Client: My target is the endoribonuclease YbeY from an unclassified Candidatus Peregrinibacteria organism: MLYFNFINETNRKVQKSNLMQLVDKTYVVMKSYVDKKLKGLDGQFDCIIVDDKTIHKINKEHRHKDKPTDVITFAYLEVTDWETVEEGLVVGDIFISIDTAERQAKEKGHSLKREIEILFVHGVLHALGFDHNNDEEEAEMEGWAKKILD

My starting design is this 92-residue minibinder: MSEEEFKEKAKEFLKKMVIETLAKLDTELSPEEYDVPINIKIKKGRPKPSVRFESKKEISEELYKKLVRAAARTLLIPDARQELEKLYEEAQ

Here is the predicted structure of the unmutated complex.
Amino acid sequence: MLYFNFINETNRKVQKSNLMQLVDKTYVVMKSYVDKKLKGLDGQFDCIIVDDKTIHKINKEHRHKDKPTDVITFAYLEVTDWETVEEGLVVGDIFISIDTAERQAKEKGHSLKREIEILFVHGVLHALGFDHNNDEEEAEMEGWAKKILD
Amino acid sequence: MSEEEFKEKAKEFLKKMVIETLAKLDTELSPEEYDVPINIKIKKGRPKPSVRFESKKEISEELYKKLVRAAARTLLIPDARQELEKLYEEAQ
């Protein structure tokens, strides 16, 4: 199973209404991949909504990029000592800038809620081990994202 | 130096970086008082650090999750990996 925590570190109202459903749908759609990747254990994600200032600081201090960005994912499976895991896994922390998400939603012509959902699903897939190493892996990731978001 | 001596030095180096990471998270943890949940194994002739996900008998679950996250984020930083490999090469 996949579990989800939602943390809003901004003073702006953000609906979490569909993010839990997207986590559940990720598991349903990608069951064999997730079960194999997590060795049959449960996985937890945290989604943290922040402002541009906060994500800029994270990006600079943890990734050495001195600019804001839309989403940052810490993919913890890569550094997990599997021999010590007893019950479940912290799969990743997904930081989303509400400010950048709002600008991107306007540019793309959809709601802020939809942009947050898109960014979150991409963060979940990244935490599950999808990367942007080549065109084939990116296409596979986008194929999964489309199924989950649809 | 021995494998055990290398692991001890590497863990002390990584602990220092975890302390820096914790300071950025504005936490009430004092990492000098707690063992950092990092294991170092030698696999295929290279040092492989990882984060332990084990029992939290001595601190609250909330604080332990913060320590584990700080350790994991530290290991995801390229500088930490580069310095660890440099330390290992110097130990050969």
């Amino acid at each position: 199973m996949l579990y989800f925590n939602f943390i809003n570190e901004t003073n702006r109202k953000v609906q979490k209404s569909n993010l839990m459903q997207l986590v559940d749908k990720t598991y349903v759609v990608m069951k064999s991949y997730v079960d194999k990747k997590l060795k049959g254990l449960d996985g937890q994600f945290d989604c943290i909504i922040v402002d541009d200032k906060t994500i800029h600081k994270i990006n600079k201090e943890h990734r050495h990029k001195d600019k804001p960005t839309d989403v940052i994912t810490f993919a913890y499976l890569e550094v997990t000592d599997w021999e010590t895991v007893e019950e479940g896994l912290v799969v990743g922390d997904i930081f989303i800038s509400i400010d950048t998400a709002e600008r991107q939603a306007k540019e793309k012509g959809h709601s802020l809620k939809r942009e947050i959902e898109i960014l979150f699903v991409h963060g979940v897939l990244h935490a599950l081990g999808f990367d942007h190493n080549n065109d084939e892996e990116e296409a596979e990731m986008e194929g999964w994202a489309k199924k989950i978001l649809d | 130096m021995s494998e055990e001596e290398f692991k001890e030095k590497a863990k002390e180096f990584l602990k220092k970086m975890v302390i820096e990471t914790l300071a950025k998270l504005d936490t009430e943890l004092s990492p000098e008082e707690y063992d950092v949940p990092i294991n170092i194994k030698i696999k295929k002739g290279r040092p492989k650090p990882s984060v332990r996900f084990e029992s939290k008998k001595e601190i609250s679950e909330e604080l332990y999750k913060k320590l584990v996250r700080a350790a994991a984020r530290t290991l995801l930083i390229p500088d930490a990996r580069q310095e660890l490999e440099k330390l290992y090469e110097e130990a050969q």

Where do they meet?

Consultant: The binder's second helix lies against target F74, A75, Y76 and V79, with binder L76 touching all four. Beside this largely hydrophobic patch, binder R69 forms salt bridges with target D46 and D93, and binder R73 with target D93. On the binder's second strand, V51 makes backbone hydrogen bonds with target V79 and D81, while the third helix reaches target H64. Every structure and outcome here is computed, with nothing measured in a lab.

Client: True or false: the F13Y and I77S variant binds less tightly than the starting design.

Consultant: False; it is predicted to bind more tightly, and becomes the reference, the best design so far, on which we build. Binder position 13, in the first helix, has no steady target contact either way. In the loop after the second helix, I77 grazes target H62 and H64, and the smaller, polar serine grazes only H62. Binder P78 now meets target H64 and binder R81 pairs with target E78, though binder K24 leaves target E61 and binder S50 loses its hydrogen bond to target D81. Serine may let the third helix settle better, but neither mutation is tested alone.

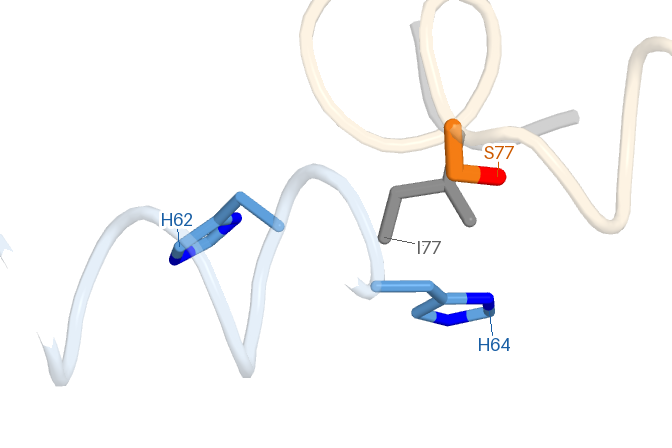
I77S near target H62 and H64, with the old side chain gray, the new one orange and target residues blue. The close-ups each come from a single predicted structure, whose polar contacts are dashed; the discussion ignores those that don't recur across predictions.

Client: If I try S50A and L67Y, what outcome would you anticipate?

Consultant: A predicted improvement, so both join the reference. On the binder's second strand, alanine rests against target V79 and D81 just as serine does, suggesting that the hydroxyl is dispensable. Binder position 67, in the second helix, makes no lasting target contact before or after. The contacts don't explain the gain.

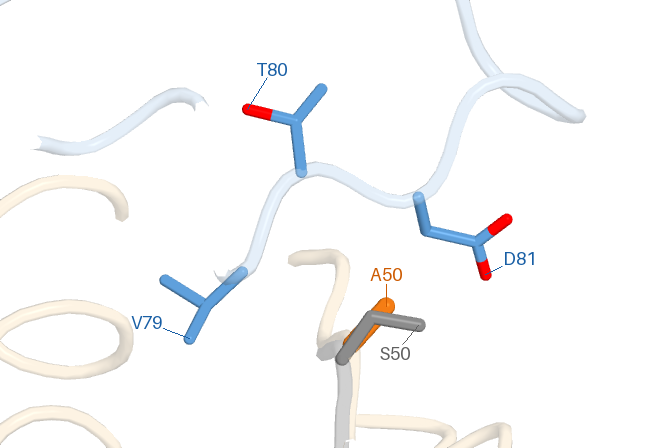
S50A beside target V79, T80 and D81.

Client: How would binding shift if the binder took on T21S and S30K?

Consultant: It is not expected to shift, and the reference stays. These positions, in the first helix and a loop, have no steady hold on the target in either form, which may be why they matter little.

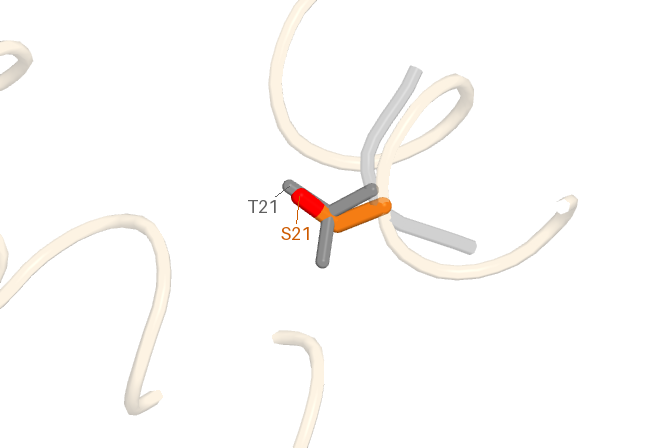
T21S, with no target residue near enough to draw.

Client: With R73L and S77H, is binding tightened or loosened?

Consultant: Seemingly neither, in the prediction, so neither is kept. Leucine at binder position 73 still touches target F74 and Y76 and adds H62, but gives up arginine's hydrogen bond to target Y76 and salt bridge to D93. The loop histidine reaches further than serine, lying against target H62 and H64 and hydrogen bonding to the backbone of target E61. Gains at one position may offset losses at the other.

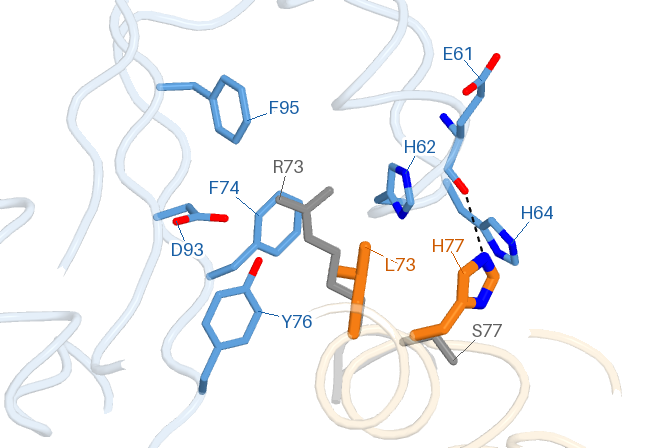
R73L and S77H among target E61, H62, H64, F74, Y76 and D93.

Client: True or false: the L75F and P78S variant binds less tightly than the reference.

Consultant: False; predicted binding is roughly equal, and the reference stands. In the binder's second helix, phenylalanine covers target V79 as leucine does, one large hydrophobic group replacing another. At the start of the third helix, serine keeps proline's contacts with target R63 and H64 and adds a backbone hydrogen bond with H62. Unlike proline, serine has a backbone NH to donate, yet the pair brings no net benefit.

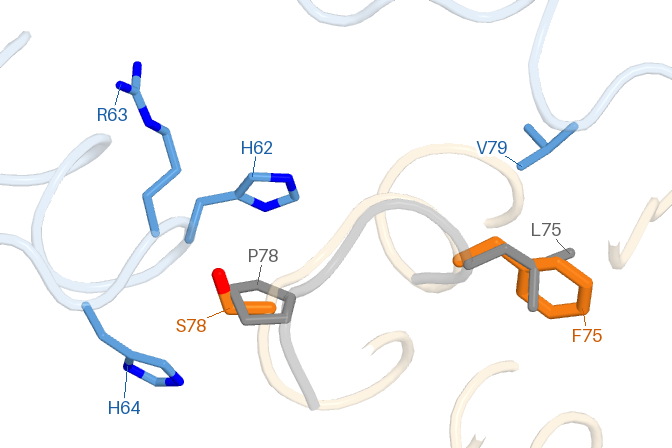
P78S and L75F with target H62, R63, H64 and V79.

Client: What would you anticipate from L75E and P78V?

Consultant: A steep decline in predicted binding, so both are dropped. Glutamate only brushes target V79, where leucine sits snugly. Valine gains the backbone bond to target H62 and keeps R63, but loses H64. Putting a charge beside a hydrophobic side chain is a plausible cause, though the branched valine may contribute.

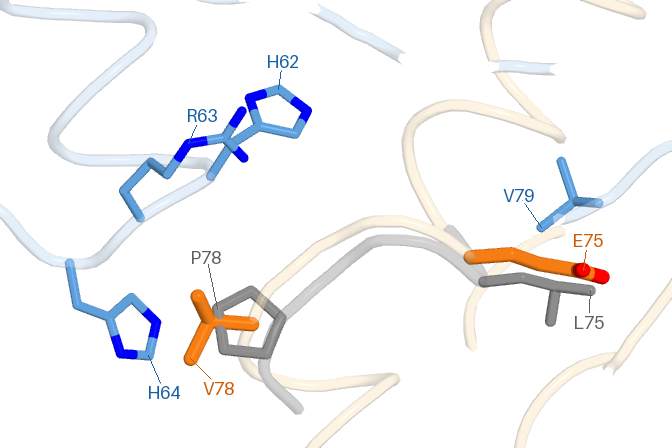
P78V and L75E with target H62, R63, H64 and V79.

Client: How would binding shift with L75V and L76R?

Consultant: It is predicted to weaken greatly, leaving the reference unchanged. The shorter valine hardly reaches target V79. Binder L76 nestles among target F74, Y76, E78 and V79, whereas arginine retains only V79. The salt bridge from binder R81 to target E78 also goes. Both mutations thin the hydrophobic contact, so either could be responsible.

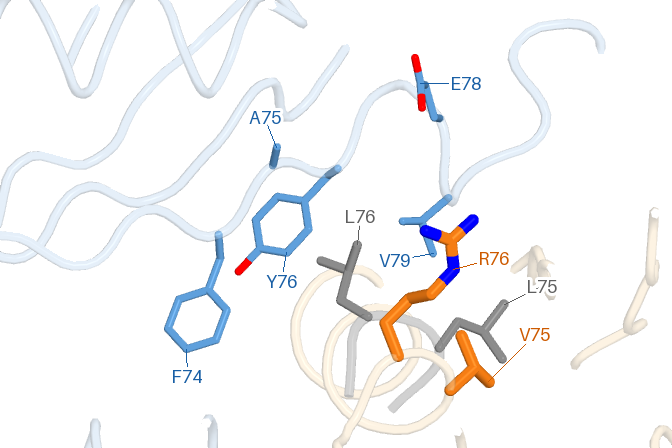
L76R and L75V facing target F74, A75, Y76, E78 and V79.

Client: With R69I and L76M, is binding tightened or loosened?

Consultant: Loosened considerably, by the look of the prediction, and neither carries forward. Isoleucine in the second helix still touches target Y76 and V90, but cannot replace arginine's salt bridges to target D46 and D93. Methionine keeps most of leucine's neighbours, trading target E78 for A75, and binder R81 again loses its bridge. I suspect the lost charge pairing, but cannot separate that from methionine's different shape.

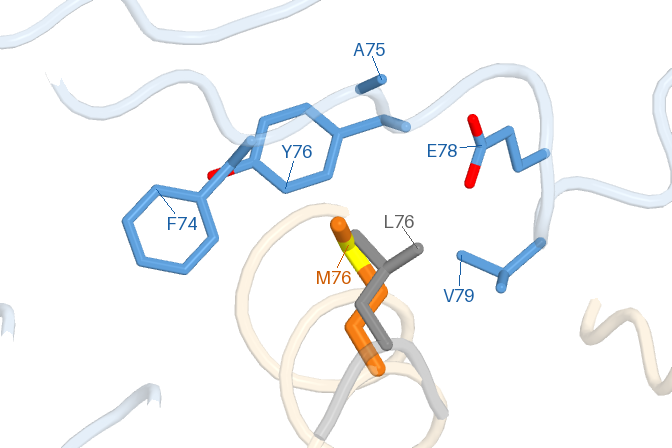
L76M facing target F74, A75, Y76, E78 and V79.

Client: True or false: the A72S and L76F variant binds less tightly than the reference.

Consultant: True, its computed binding is far weaker, so it is set aside. Serine, in the second helix, touches target Y76 as alanine does. Phenylalanine keeps all of leucine's partners and adds target A75, while binder R81 parts from target E78. The ring may be too bulky, or the hydroxyl unwelcome; touching more residues need not mean fitting better.

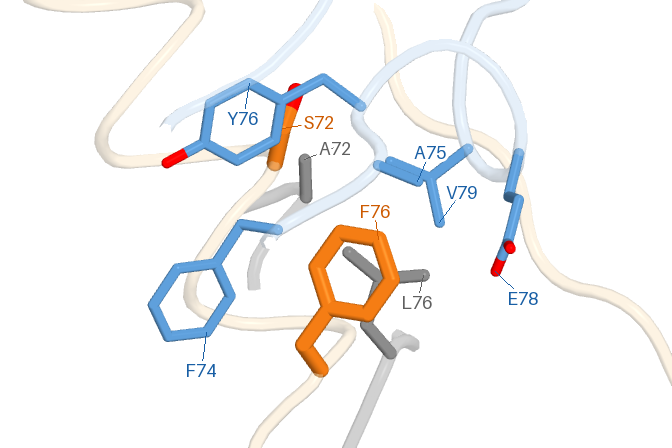
L76F and A72S facing target F74, A75, Y76, E78 and V79.

Client: If I try A50T and L76R, what should I expect?

Consultant: A large predicted decline, so the reference holds. Threonine on the binder strand keeps target V79 and exchanges D81 for T80. Arginine hydrogen bonds to the backbone of target A75, but loses target F74, Y76 and E78. With L76R faring badly alongside two different partners, losing contact with those aromatic rings looks the likelier cause.

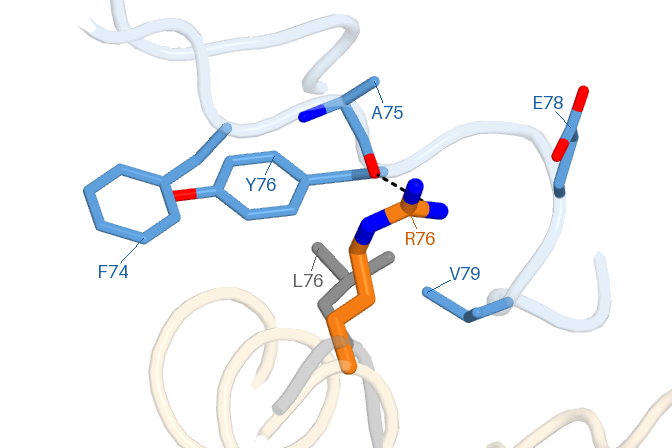
L76R beside target F74, A75, Y76, E78 and V79.

Client: How would binding respond to N39D and L76Q?

Consultant: It is expected to weaken sharply, and neither is adopted. On the binder's first strand, N39 only skims target D81, and aspartate makes no steady contact. Glutamine bonds to the backbone of target A75 but keeps only V79 of leucine's partners, and binder L75 slips off that valine. A hydrogen bond seems poor compensation for the hydrophobic fit, though the added negative charge could also hurt.

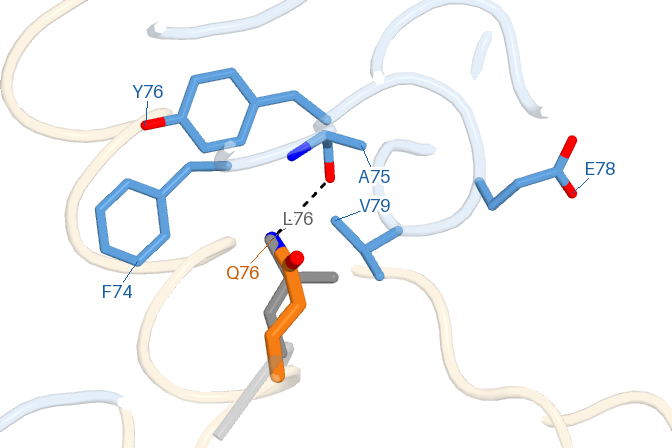
L76Q beside target F74, A75, Y76, E78 and V79.

Client: Do V51I and R52Y tighten binding or loosen it?

Consultant: They loosen it severely in the prediction, so the reference remains. There, binder V51 pairs its backbone with target V79, and R52, in the following loop, touches target T84 and forms a salt bridge with target D81. The variant cannot be placed reliably on the target, so its contacts are unknown. Tyrosine cannot supply that bridge, which is one possible reason.

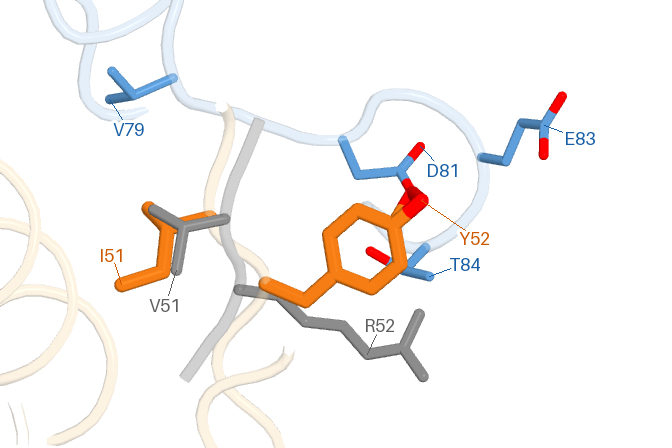
R52Y and V51I with target V79, D81, E83 and T84.

Client: True or false: the V51I and P78A variant binds less tightly than the reference.

Consultant: False; it is modelled as binding more tightly, and becomes the new reference. Isoleucine keeps the backbone pairing with target V79 and extends it to D81. Alanine preserves proline's contacts with target R63 and H64 and adds a backbone bond to H62. Binder D79 also bonds to target H64, and binder R73 reaches target F95. The earlier proline replacements make those same three gains without improving, so removing proline cannot simply take the credit. The result does point to R52Y as the previous variant's problem.

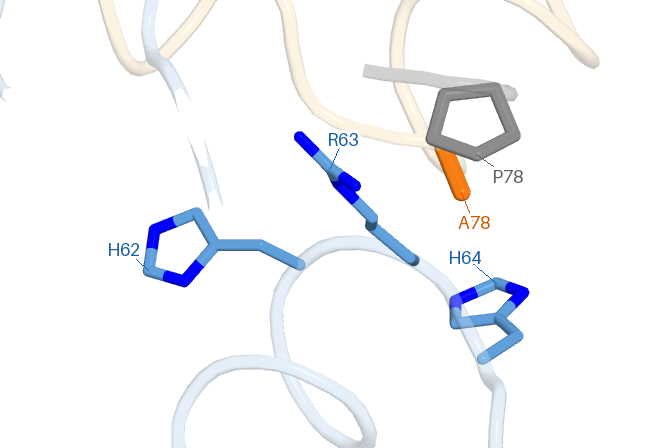
P78A beside target H62, R63 and H64.

Client: What outcome would you anticipate for L76Y and Q82E?

Consultant: A large decline in computed binding, so neither stays. The new tyrosine touches target F74, A75 and V79 and bonds to the A75 backbone, but loses target Y76 and E78. In the third helix, glutamate keeps glutamine's hydrogen bond to target H64, although binder D79 and R81 lose their polar links. The bigger, more polar ring probably fits badly, but Q82E may share the blame.

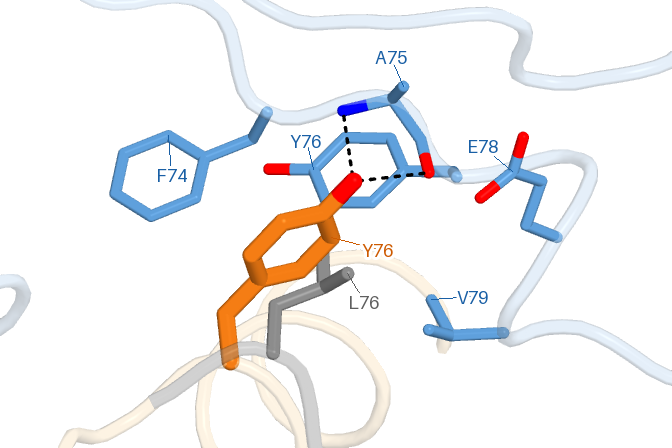
L76Y facing target F74, A75, Y76, E78 and V79.

Client: How would binding shift if the binder took on A72S and D79N?

Consultant: Probably not at all, according to the prediction, and the reference is unchanged. Serine still lies against target Y76. Asparagine, in the third helix, keeps aspartate's hydrogen bond to target H64, so the charge appears unnecessary. Since A72S is tolerated here, L76F is the likelier culprit in their earlier pairing.

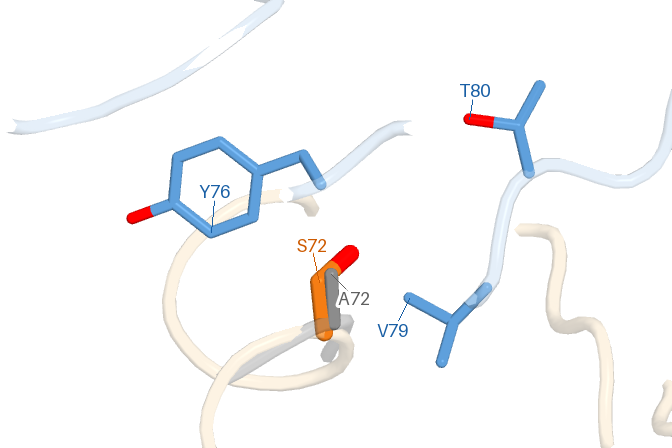
A72S near target Y76, V79 and T80.

Client: With R52S and E61Y, is binding tightened or loosened?

Consultant: Much loosened, as modelled, so both are discarded. Serine still touches target D81 but forfeits the salt bridge. In the second helix, binder E61 scarcely reaches target G88, while tyrosine lies against target E87 and G88 and bonds to the G88 backbone. Meanwhile, binder R73 and L76 both lose packing against target Y76. The missing bridge fits the R52Y result, though the new tyrosine might also pull the helix out of position.

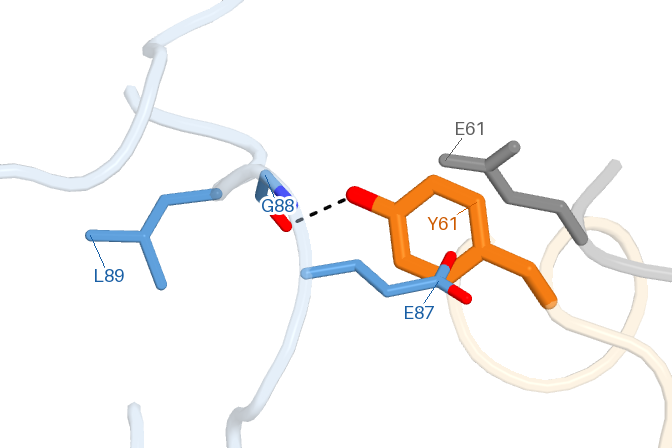
E61Y near target E87, G88 and L89.

Client: True or false: the I51N and K65R variant binds less tightly than the reference.

Consultant: True, predicted binding is far weaker, and the reference is retained. Binder I51 pairs its backbone with target V79 and D81, while K65, in the second helix, hydrogen bonds to target Q44 and touches V90. The variant has no trustworthy bound arrangement, so contacts cannot explain the result. Asparagine is polar and suits strands less well than valine or isoleucine, so it may unsettle the pairing, but K65R is not ruled out.

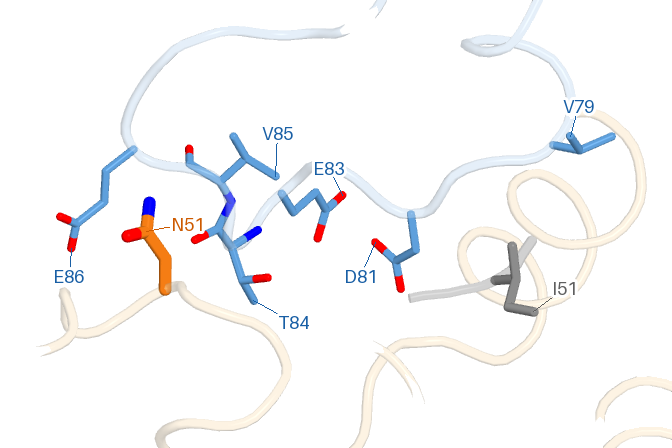
I51N, laid onto the reference's pose, with target V79, D81, E83, T84, V85 and E86.

Client: Which design is best overall?

Consultant: The one carrying F13Y, S50A, V51I, L67Y, I77S and P78A. It is predicted to bind far better than the start, with a confidently modelled interface. Its sequence is: MSEEEFKEKAKEYLKKMVIETLAKLDTELSPEEYDVPINIKIKKGRPKPAIRFESKKEISEELYKKYVRAAARTLLSADARQELEKLYEEAQ

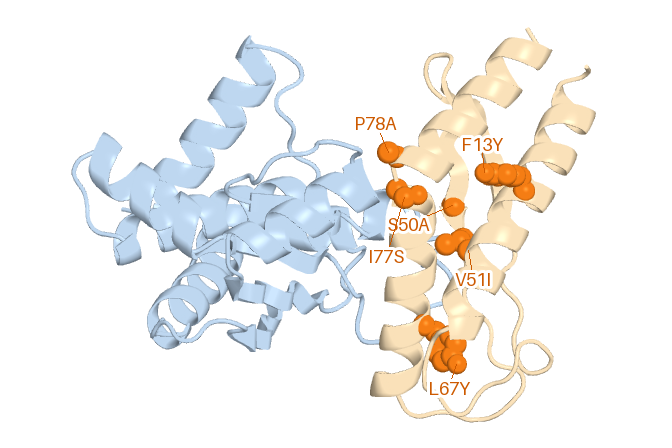
The final complex, with the target pale blue, the binder pale orange and side chains that differ from the start as orange spheres.

Client: So what does this target want from a binder?

Consultant: The predictions favor leucine at binder position 76, against target F74, Y76 and V79. Every replacement tried, whether charged, polar, aromatic or methionine, fares much worse, though always with a second mutation. Next door, they favor a large hydrophobic residue at binder position 75, while a small one suffices at 72.

Around that core, they favor arginines facing the target's aspartates: binder R69 for target D46 and D93, and binder R52 for target D81. Binder R73 looks more negotiable, at least alongside S77H. On the pairing strand, they favor alanine at 50 and isoleucine or valine at 51. Near target H62 and H64, the best design has serine at binder position 77, alanine at 78 and hydrogen-bonding side chains at 79 and 82.

The predictions argue against shortening or charging binder L75, making position 51 polar, removing R52 or R69, or trading the fit of L76 for an extra hydrogen bond.